The target is the mannitol/fructose-specific phosphotransferase system IIA component (Ntr-type) from Treponema, or possibly one domain of it.

Target sequence: MVLQQIFSENTIIMNLESESKDELFHEMVQKIVDACPAVDRKAALESLFSREEKMTTGIVYQVAIPHGVMDSIDTACGAVGISKKGIEYGSLDGNAVHYVFMFLFSADDNSGHLKALKELSCLLQKPDFTRKLSDASSPKEVLSLLRDTE

The site spans the stretch from Arg51 to Val69, a loop bearing Leu92 and Asp93, the strand residue Phe105, and a helical face from His113 to Gln125. The binder is a nanobody that meets it with its CDR2 and CDR3 loops.

Starting nanobody: QVQLVESGGGLVQAGGSLRLSCTASGRDFSSYDMAWFRQAPGKERDRVSAIFVLFKFIWYHDSVKGRFTISRDNAKNTVYLQMNSLKPEDTAVYYCAAFNFTDDSSPEEDYYWGQGTQVTVSS

This is the structural model for those sequences.
């Protein structure tokens, strides 16, 4: 399970305070840097914004999957954020984003990159997944929901 | 390295229907996300609909939701846009595009574009 290697209790934010994409990237990158000190904040933000400029990663289900690739890390890092109030993200479906899965991938691990996004895609296709995220009461509970990719 | 050719455009009366086709040549058609865009004279190119392979998700712009249907046939390397209940506001050149949601190699536009097909809806 690649997702459980990327996320930890320390990188799960139960209620995001951000209201915009820019605030959100700074809020979540701070959480990643606190848990993964090898991650350079400025480089992470540059990678995430550069990818997001290509095409919004807010697609459907009130979900966004901001991601980027970094040369300076050996192991993928990430954060999960839940927003009760919603974030003005610029999603394709025009809806506010409530569930954010942020990834920073190692440039040296292309297979892990695709595998992580495929595992997340499988979870998102489950009919109750986002409801269970919004009902979760702790980071540990959120992390347990990421285990079942079947 | 995919090449796209659209067809099926034409002149139609309001309330009518057209089906656009976009045939791809090149490799790995089934792995590309596909979209339809349109551009009216003097306006910017706008996304109309998309199929995302990874998410198995189909998106429609609100202005066409319920009237247009995107679909793909991987055996024929073809994506379709069925356009029903056409309005004069739908008049545009329609472009097929291929892209990869997961491709992080470039921050700028890295769509592969077709040449476009004209759709004209008369009142």
């Amino acid at each position: 399970m690649v997702l459980q290697q990327i996320f930890s209790e320390n990188t799960i934010i139960m209620n995001l305070e951000s209201e915009s994409k820019d605030e959100l990237f700074h809020e979540m990158v701070q959480k990643i840097v606190d848990a993964c000190p090898a991650v350079d904040r400025k480089a992470a933000l540059e990678s995430l914004f550069s990818r997001e400029e290509k095409m919004t990663t807010g697609i459907v289900y009130q979900v966004a999957i901001p991601h980027g690739v970094m040369d300076s890390i050996d192991t993928a890092c990430g954060a999960v954020g839940i927003s009760k109030k919603g974030i003005e993200y610029g999603s394709l479906d025009g809806n506010a984003v409530h569930y954010v899965f942020m990834f920073l991938f190692s440039a040296d691990d292309n297979s892990g990159h695709l595998k992580a996004l495929k595992e997340l895609s499988c979870l998102l296709q489950k009919p109750d997944f986002t409801r269970k995220l919004s009902d979760a009461s702790s980071p540990k509970e959120v992390l347990s929901l990421l285990r079942d990719t079947e | 390295q995919v090449q796209l050719v659209e067809s099926g455009g034409g002149l139609v009366q309001a309330g009518g229907s057209l089906r656009l086709s976009c045939t791809a040549s090149g490799r790995d058609f089934s792995s590309y996300d596909m979209a339809w865009f349109r551009q009216a004279p003097g306006k910017e190119r706008d996304r109309v609909s998309a199929i995302f392979v990874l998410f198995k998700f189909i998106w429609y712009h609100d202005s066409v939701k319920g009237r247009f249907t995107i679909s793909r046939d991987n055996a024929k390397n073809t994506v379709y846009l069925q356009m029903n209940s056409l309005k004069p506001e739908d008049t545009a050149v329609y472009y097929c595009a291929a892209f990869n949601f997961t491709d992080d190699s470039s921050p700028e536009e890295d769509y592969y574009w077709g040449q476009g097909t004209q759709v004209t809806v008369s009142s």

Numbering is sequential along each chain, rather than following an antibody scheme. All structures and effects here come from computation, not experiment. Each step mutates the nanobody and compares it with the parent, the best design so far, which stays in place unless a variant improves on it.

## Step 1: Position 107

Problem: Is the Pro107His variant predicted to hold the target more tightly?

Solution: Seemingly not; its modelled grip stays similar. Both proline and histidine at this CDR3 position only graze the target's Lys54. The binder's Asp104 loses its salt bridge to the target's Arg51, at no evident cost.

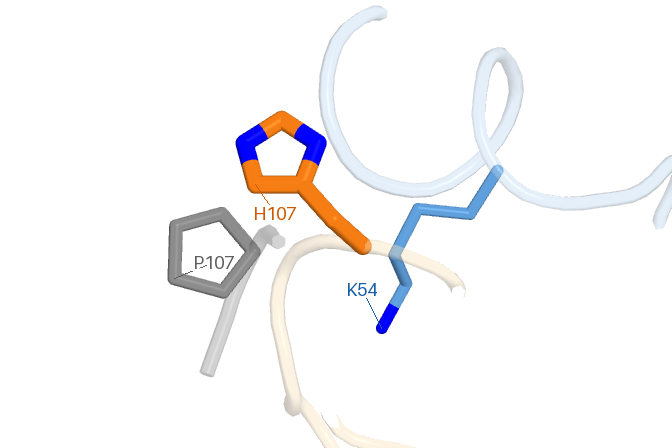
Pro107His near the target's Lys54, with the old binder laid onto the new pose; close-ups show old side chains gray, new ones orange and target residues blue. In every panel, a dashed line is a polar contact in that particular model; only those that persist from model to model count as bonds in the text.

## Step 2: Positions 54 and 104

Problem: What do Leu54Ile and Asp104Leu together do to predicted affinity?

Solution: They raise the computed affinity, and this variant becomes the parent. In CDR2, Ile54 keeps leucine's contacts with the target's Leu117 and Lys118 and its backbone hydrogen bond to Ser121, but no longer packs against that serine. In CDR3, Leu104 gives up aspartate's salt bridge to the target's Arg51 and hydrogen bonds to His67 and His113, and instead rests against His67, Gly68, Val69, Phe105 and His113.

The binder's Phe55 also gains the target's Leu117 and Leu120, while framework Arg47 reaches the target's Met55. Broader nonpolar packing may explain the gain, but neither mutation can be credited alone.

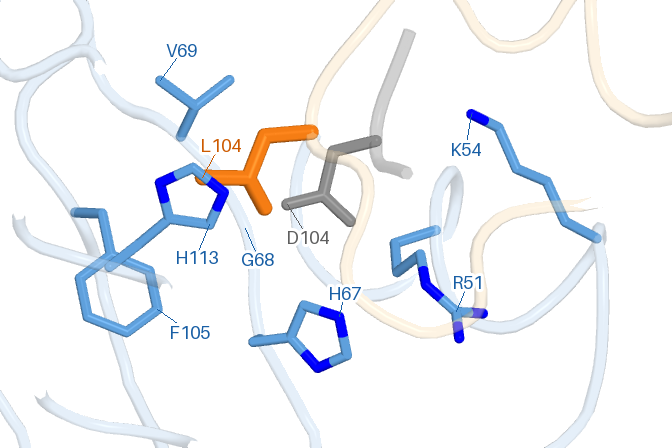
Asp104Leu among the target's Arg51, His67, Val69, Phe105 and His113.

## Step 3: Position 56

Problem: Suppose Lys56Arg is present. Is the nanobody predicted to bind more poorly?

Solution: No, it is expected to bind about as well. In CDR2, arginine leans on the target's Gln125, which lysine only brushes, while the binder's Asp110 loses its salt bridge to the target's Lys54. The swap preserves charge and seems to matter little.

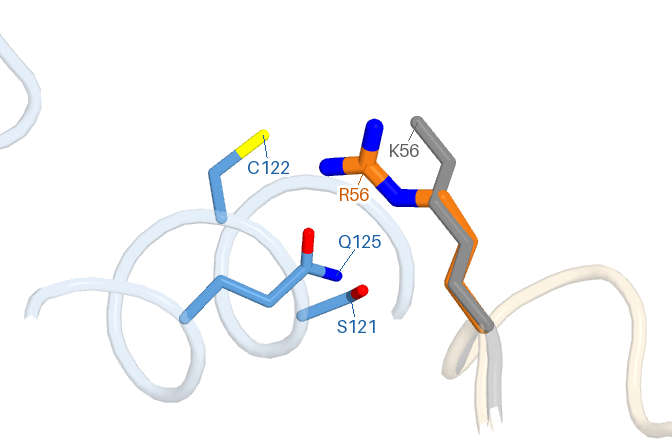
Lys56Arg beside the target's Ser121, Cys122 and Gln125.

## Step 4: Position 55

Problem: Is the Phe55Arg variant predicted to hold on more tightly?

Solution: Seemingly not; its modelled grip loosens greatly. This CDR2 phenylalanine nestles among the target's Ile65, Leu117, Leu120, Ser121 and Leu124. With arginine, the binder cannot be placed reliably, so its contacts are unknown. A charged group probably suits such a greasy patch poorly.

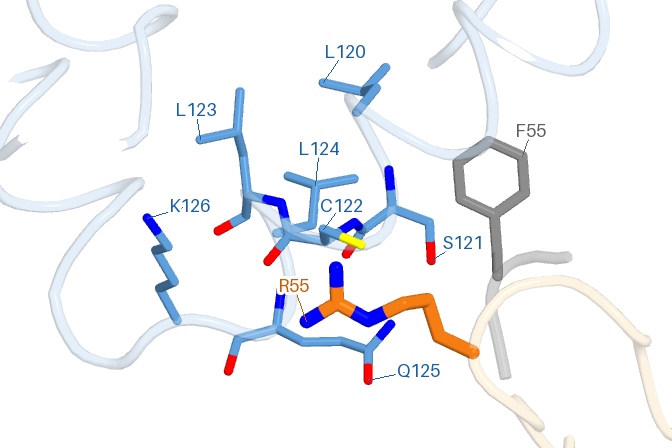
Phe55Arg, laid onto the parent's pose, near the target's Leu120, Ser121 and Leu124.

## Step 5: Position 57

Problem: What does Phe57Trp do to predicted affinity?

Solution: It raises the computed affinity greatly, giving a new parent. In CDR2, phenylalanine contacts the target's Ile59, Val60 and Leu92. Tryptophan keeps the first two and trades Leu92 for Tyr61, Val63 and Ile65, so its larger ring plausibly covers more hydrophobic surface. Nearby, the binder's Phe52 shifts from the target's Leu92 to Ile59, and the binder's Trp59 gains the target's Asp93.

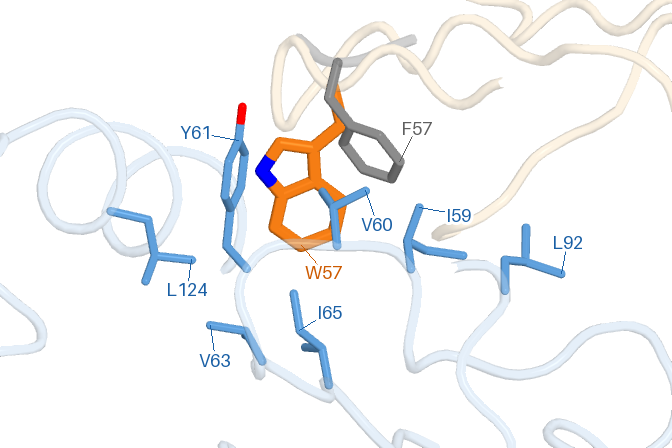
Phe57Trp with the target's Ile59, Val60, Tyr61, Val63, Ile65 and Leu92.

## Step 6: Positions 104 and 106

Problem: Suppose Leu104Val and Ser106Asn are both present. Does predicted binding suffer?

Solution: No, it is expected to stay much the same. The shorter valine retains the target's His67, Gly68 and Val69 but loses Phe105 and His113. Asn106, like serine, only skims the target's Lys54. Leucine's full reach appears dispensable, at least in this pairing.

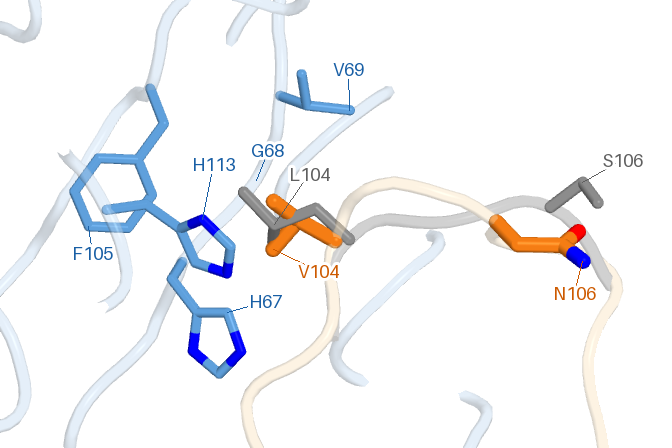
The Leu104Val and Ser106Asn variant near the target's His67, Val69, Phe105 and His113.

## Step 7: Position 110

Problem: Is the Asp110Met variant predicted to grip more tightly?

Solution: Seemingly not; its modelled hold is similar. In the current parent, this CDR3 aspartate has no lasting contact with the target. Methionine lies against the target's Lys54 and Met55, but this added packing is apparently too little to matter.

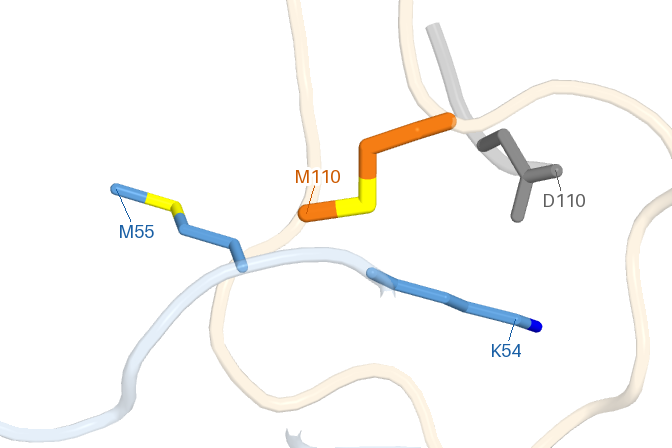
Asp110Met beside the target's Lys54 and Met55.

## Step 8: Position 102

Problem: What does Thr102Ala do to predicted affinity?

Solution: Nothing meaningful; computed affinity holds steady. This CDR3 threonine sits against the target's Leu117, whereas alanine only brushes His67, His113, Leu114 and Leu117. Threonine's extra methyl and hydroxyl groups seem to contribute little.

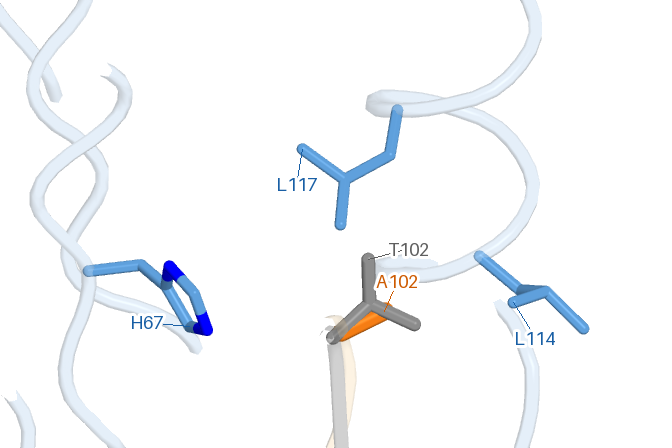
Thr102Ala near the target's His67, Leu114 and Leu117.

## Step 9: Position 110

Problem: Suppose Asp110Asn is present. Is the nanobody predicted to be a poorer binder?

Solution: No, it is expected to be about as good. Neither side chain keeps a consistent contact with the target, which suggests that removing the negative charge achieves little by itself.

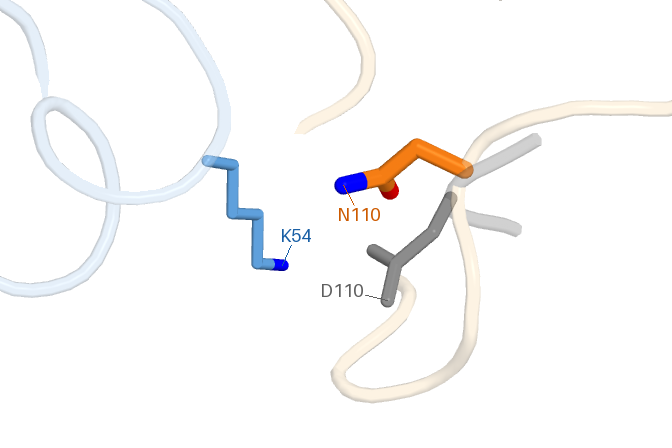
Asp110Asn near the target's Lys54.

## Step 10: Position 111

Problem: Is the Tyr111Ser variant predicted to hold on more tightly?

Solution: Seemingly not; its modelled grip weakens sharply. This CDR3 tyrosine only grazes the target's Met55, and serine makes no lasting contact. So small a change in contacts does not explain the loss; the ring may support the loop's shape.

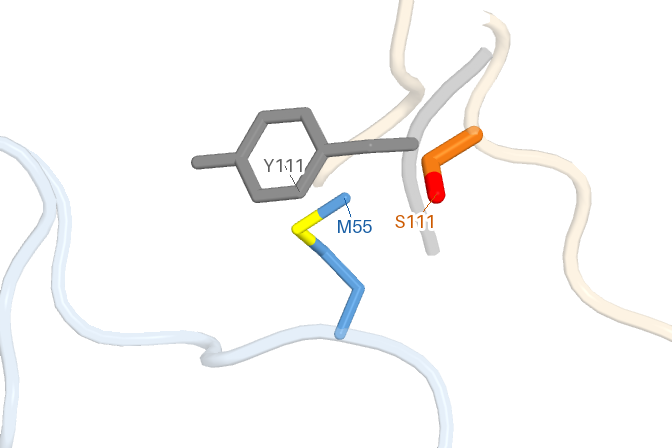
Tyr111Ser near the target's Met55, with the old binder laid onto the new pose.

## Step 11: Position 104

Problem: What does Leu104Phe do to predicted affinity?

Solution: Very little; computed affinity stays level. Leucine touches the target's His67, Gly68, Val69, Phe105 and His113, while phenylalanine settles against none of them. The contacts do not explain the unchanged result, unless packing here contributes little.

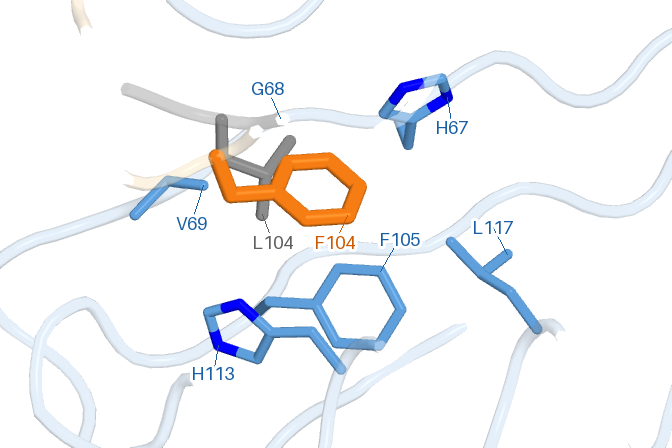
Leu104Phe near the target's His67, Gly68, Val69, Phe105 and His113.

## Step 12: Positions 99 and 104

Problem: Suppose Phe99Pro and Leu104Tyr are both present. Does predicted binding suffer?

Solution: Yes, it is expected to be far poorer. In CDR3, Pro99 still meets the target's Met55, as phenylalanine does. Tyr104 keeps only His67 of leucine's packing partners and forms a backbone hydrogen bond to the target's His113.

CDR2 shifts too: the binder's Phe52, Phe55 and Trp57 lose the target's Met55, Leu117 and Ile65, respectively. The binder's Phe52 gains the target's Leu92, and its Arg47 hydrogen-bonds to the target's backbone at Ser91 and Leu92. Proline may distort CDR3, but the two mutations cannot be separated.

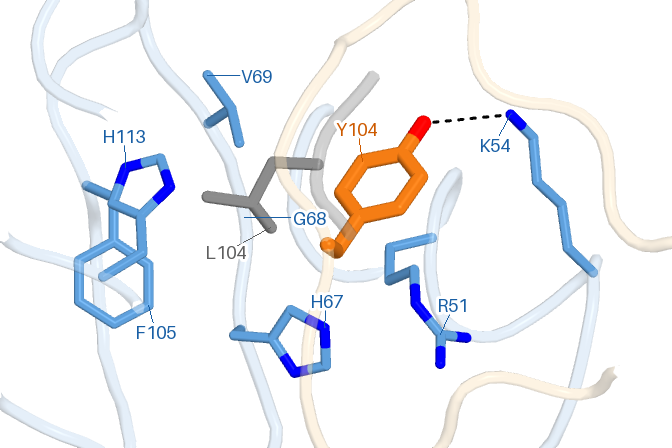
Leu104Tyr near the target's Arg51, His67, Val69 and His113.

## Step 13: Position 55

Problem: Is the Phe55Thr variant predicted to grip more tightly?

Solution: Seemingly not; its modelled hold is much looser. Threonine makes a backbone hydrogen bond to the target's Ser121 but loses all of phenylalanine's packing, although the binder's Phe101 picks up the target's Ile65. Taken with the arginine result, this suggests that the patch needs a large nonpolar group.

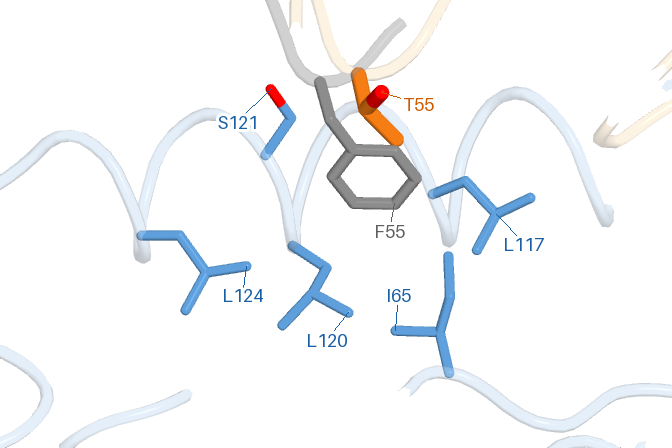
Phe55Thr among the target's Ile65, Leu117, Leu120, Ser121 and Leu124.

## Step 14: Position 110

Problem: What does Asp110Phe do to predicted affinity?

Solution: It raises the computed affinity, and the variant becomes the parent. Where aspartate has no stable partner, phenylalanine lies against the target's Arg51, Lys54 and Met55. An aromatic ring can pack along the hydrocarbon stems of arginine and lysine. Its broad face and its reach to Arg51 may supply what methionine and asparagine lack.

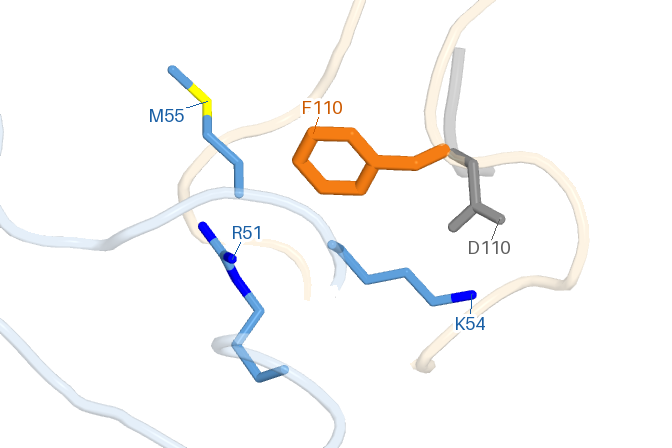
Asp110Phe beside the target's Arg51, Lys54 and Met55.

## Step 15: Position 104

Problem: Suppose Leu104His is present. Is the nanobody predicted to bind more poorly?

Solution: No, it is expected to bind about as well. Histidine retains the target's Val69 and His113 but loses Gly68 and Phe105, while the binder's Ile54 gains the target's Leu114. This position again appears tolerant, even of a polar ring.

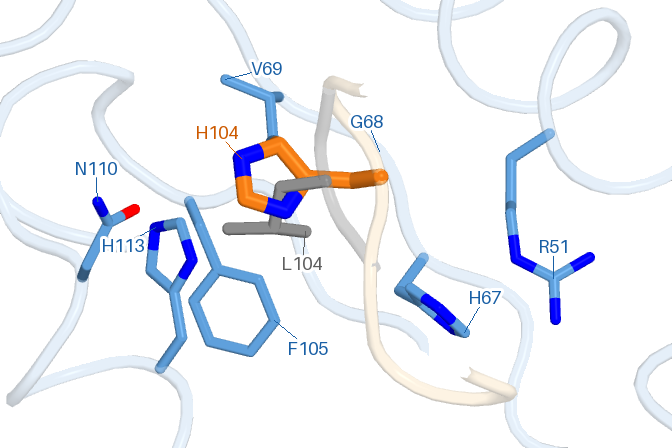
Leu104His near the target's Gly68, Val69, Phe105 and His113.

## Step 16: Position 52

Problem: Is the Phe52His variant predicted to hold on more tightly?

Solution: Seemingly not; its modelled grip slackens greatly. This CDR2 phenylalanine spans the target's Met55 and Ile59, whereas histidine keeps only Ile59. A smaller, more polar ring is probably a poor match for these two hydrophobic side chains.

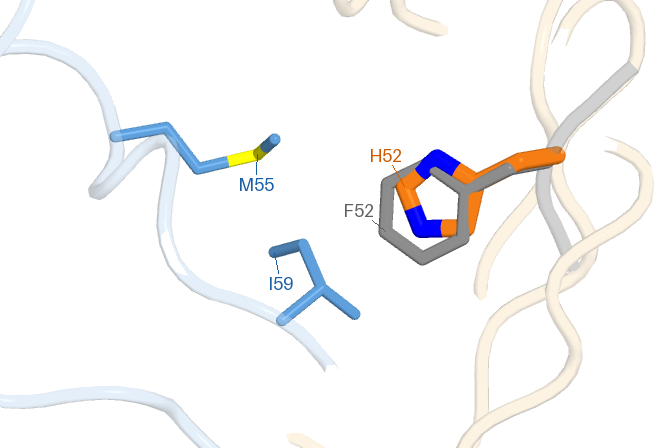
Phe52His beside the target's Met55 and Ile59.

## Step 17: Position 111

Problem: What does Tyr111Phe do to predicted affinity?

Solution: Nothing meaningful; computed affinity holds steady. Both rings only skim the target's Lys54 and Met55. Together with the serine result, this suggests that the ring matters and its hydroxyl does not.

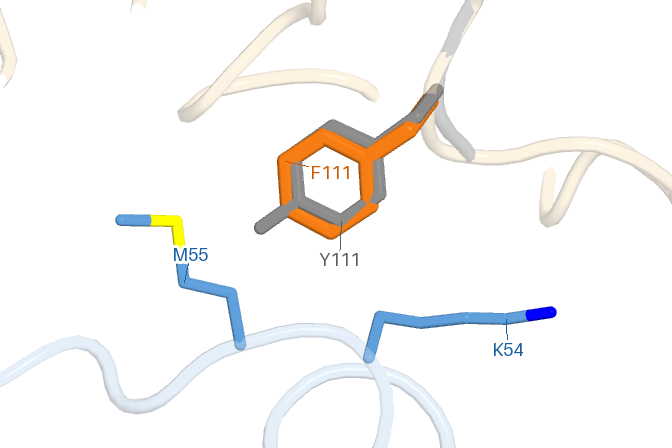
Tyr111Phe near the target's Lys54 and Met55.

## What the predictions favor

The best design comes from step 14 and carries Leu54Ile, Phe57Trp, Asp104Leu and Asp110Phe. It is predicted to bind far better than the starting nanobody, with a confidently modelled interface.

Final nanobody: QVQLVESGGGLVQAGGSLRLSCTASGRDFSSYDMAWFRQAPGKERDRVSAIFVIFKWIWYHDSVKGRFTISRDNAKNTVYLQMNSLKPEDTAVYYCAAFNFTDLSSPEEFYYWGQGTQVTVSS

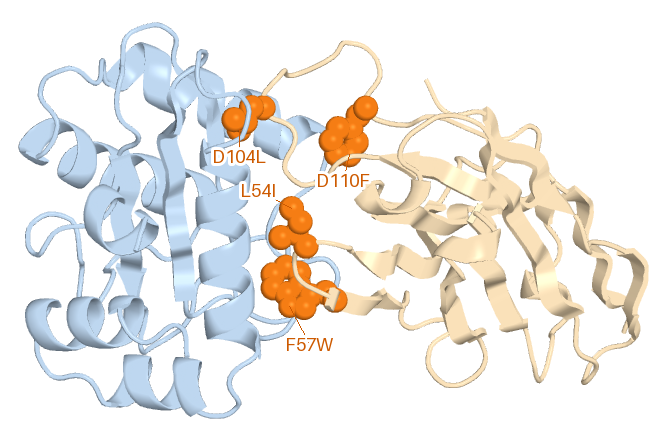
The final complex, with the target pale blue, the binder pale orange and side chains that differ from the start as orange spheres.

The predictions favor large aromatic side chains on this target's nonpolar surfaces. In CDR2, that means Phe52 against the target's Met55 and Ile59, Phe55 against Ile65 and the leucines of the helix, and Trp57 across the loop from Ile59 to Ile65. In CDR3, they favor Phe110 against the target's Arg51, Lys54 and Met55, and a ring at binder position 111 despite its light contact.

The binder's Trp59 and Phe101 contribute packing and hydrogen bonds, but neither is varied here. Binder positions 56, 102, 106 and 107 accept the substitutions tried, and position 104 accepts several, so added contacts alone do not guarantee a predicted gain. The changes to avoid are histidine at binder position 52, a charged or small polar residue at 55, serine at 111, and Pro99 combined with Tyr104.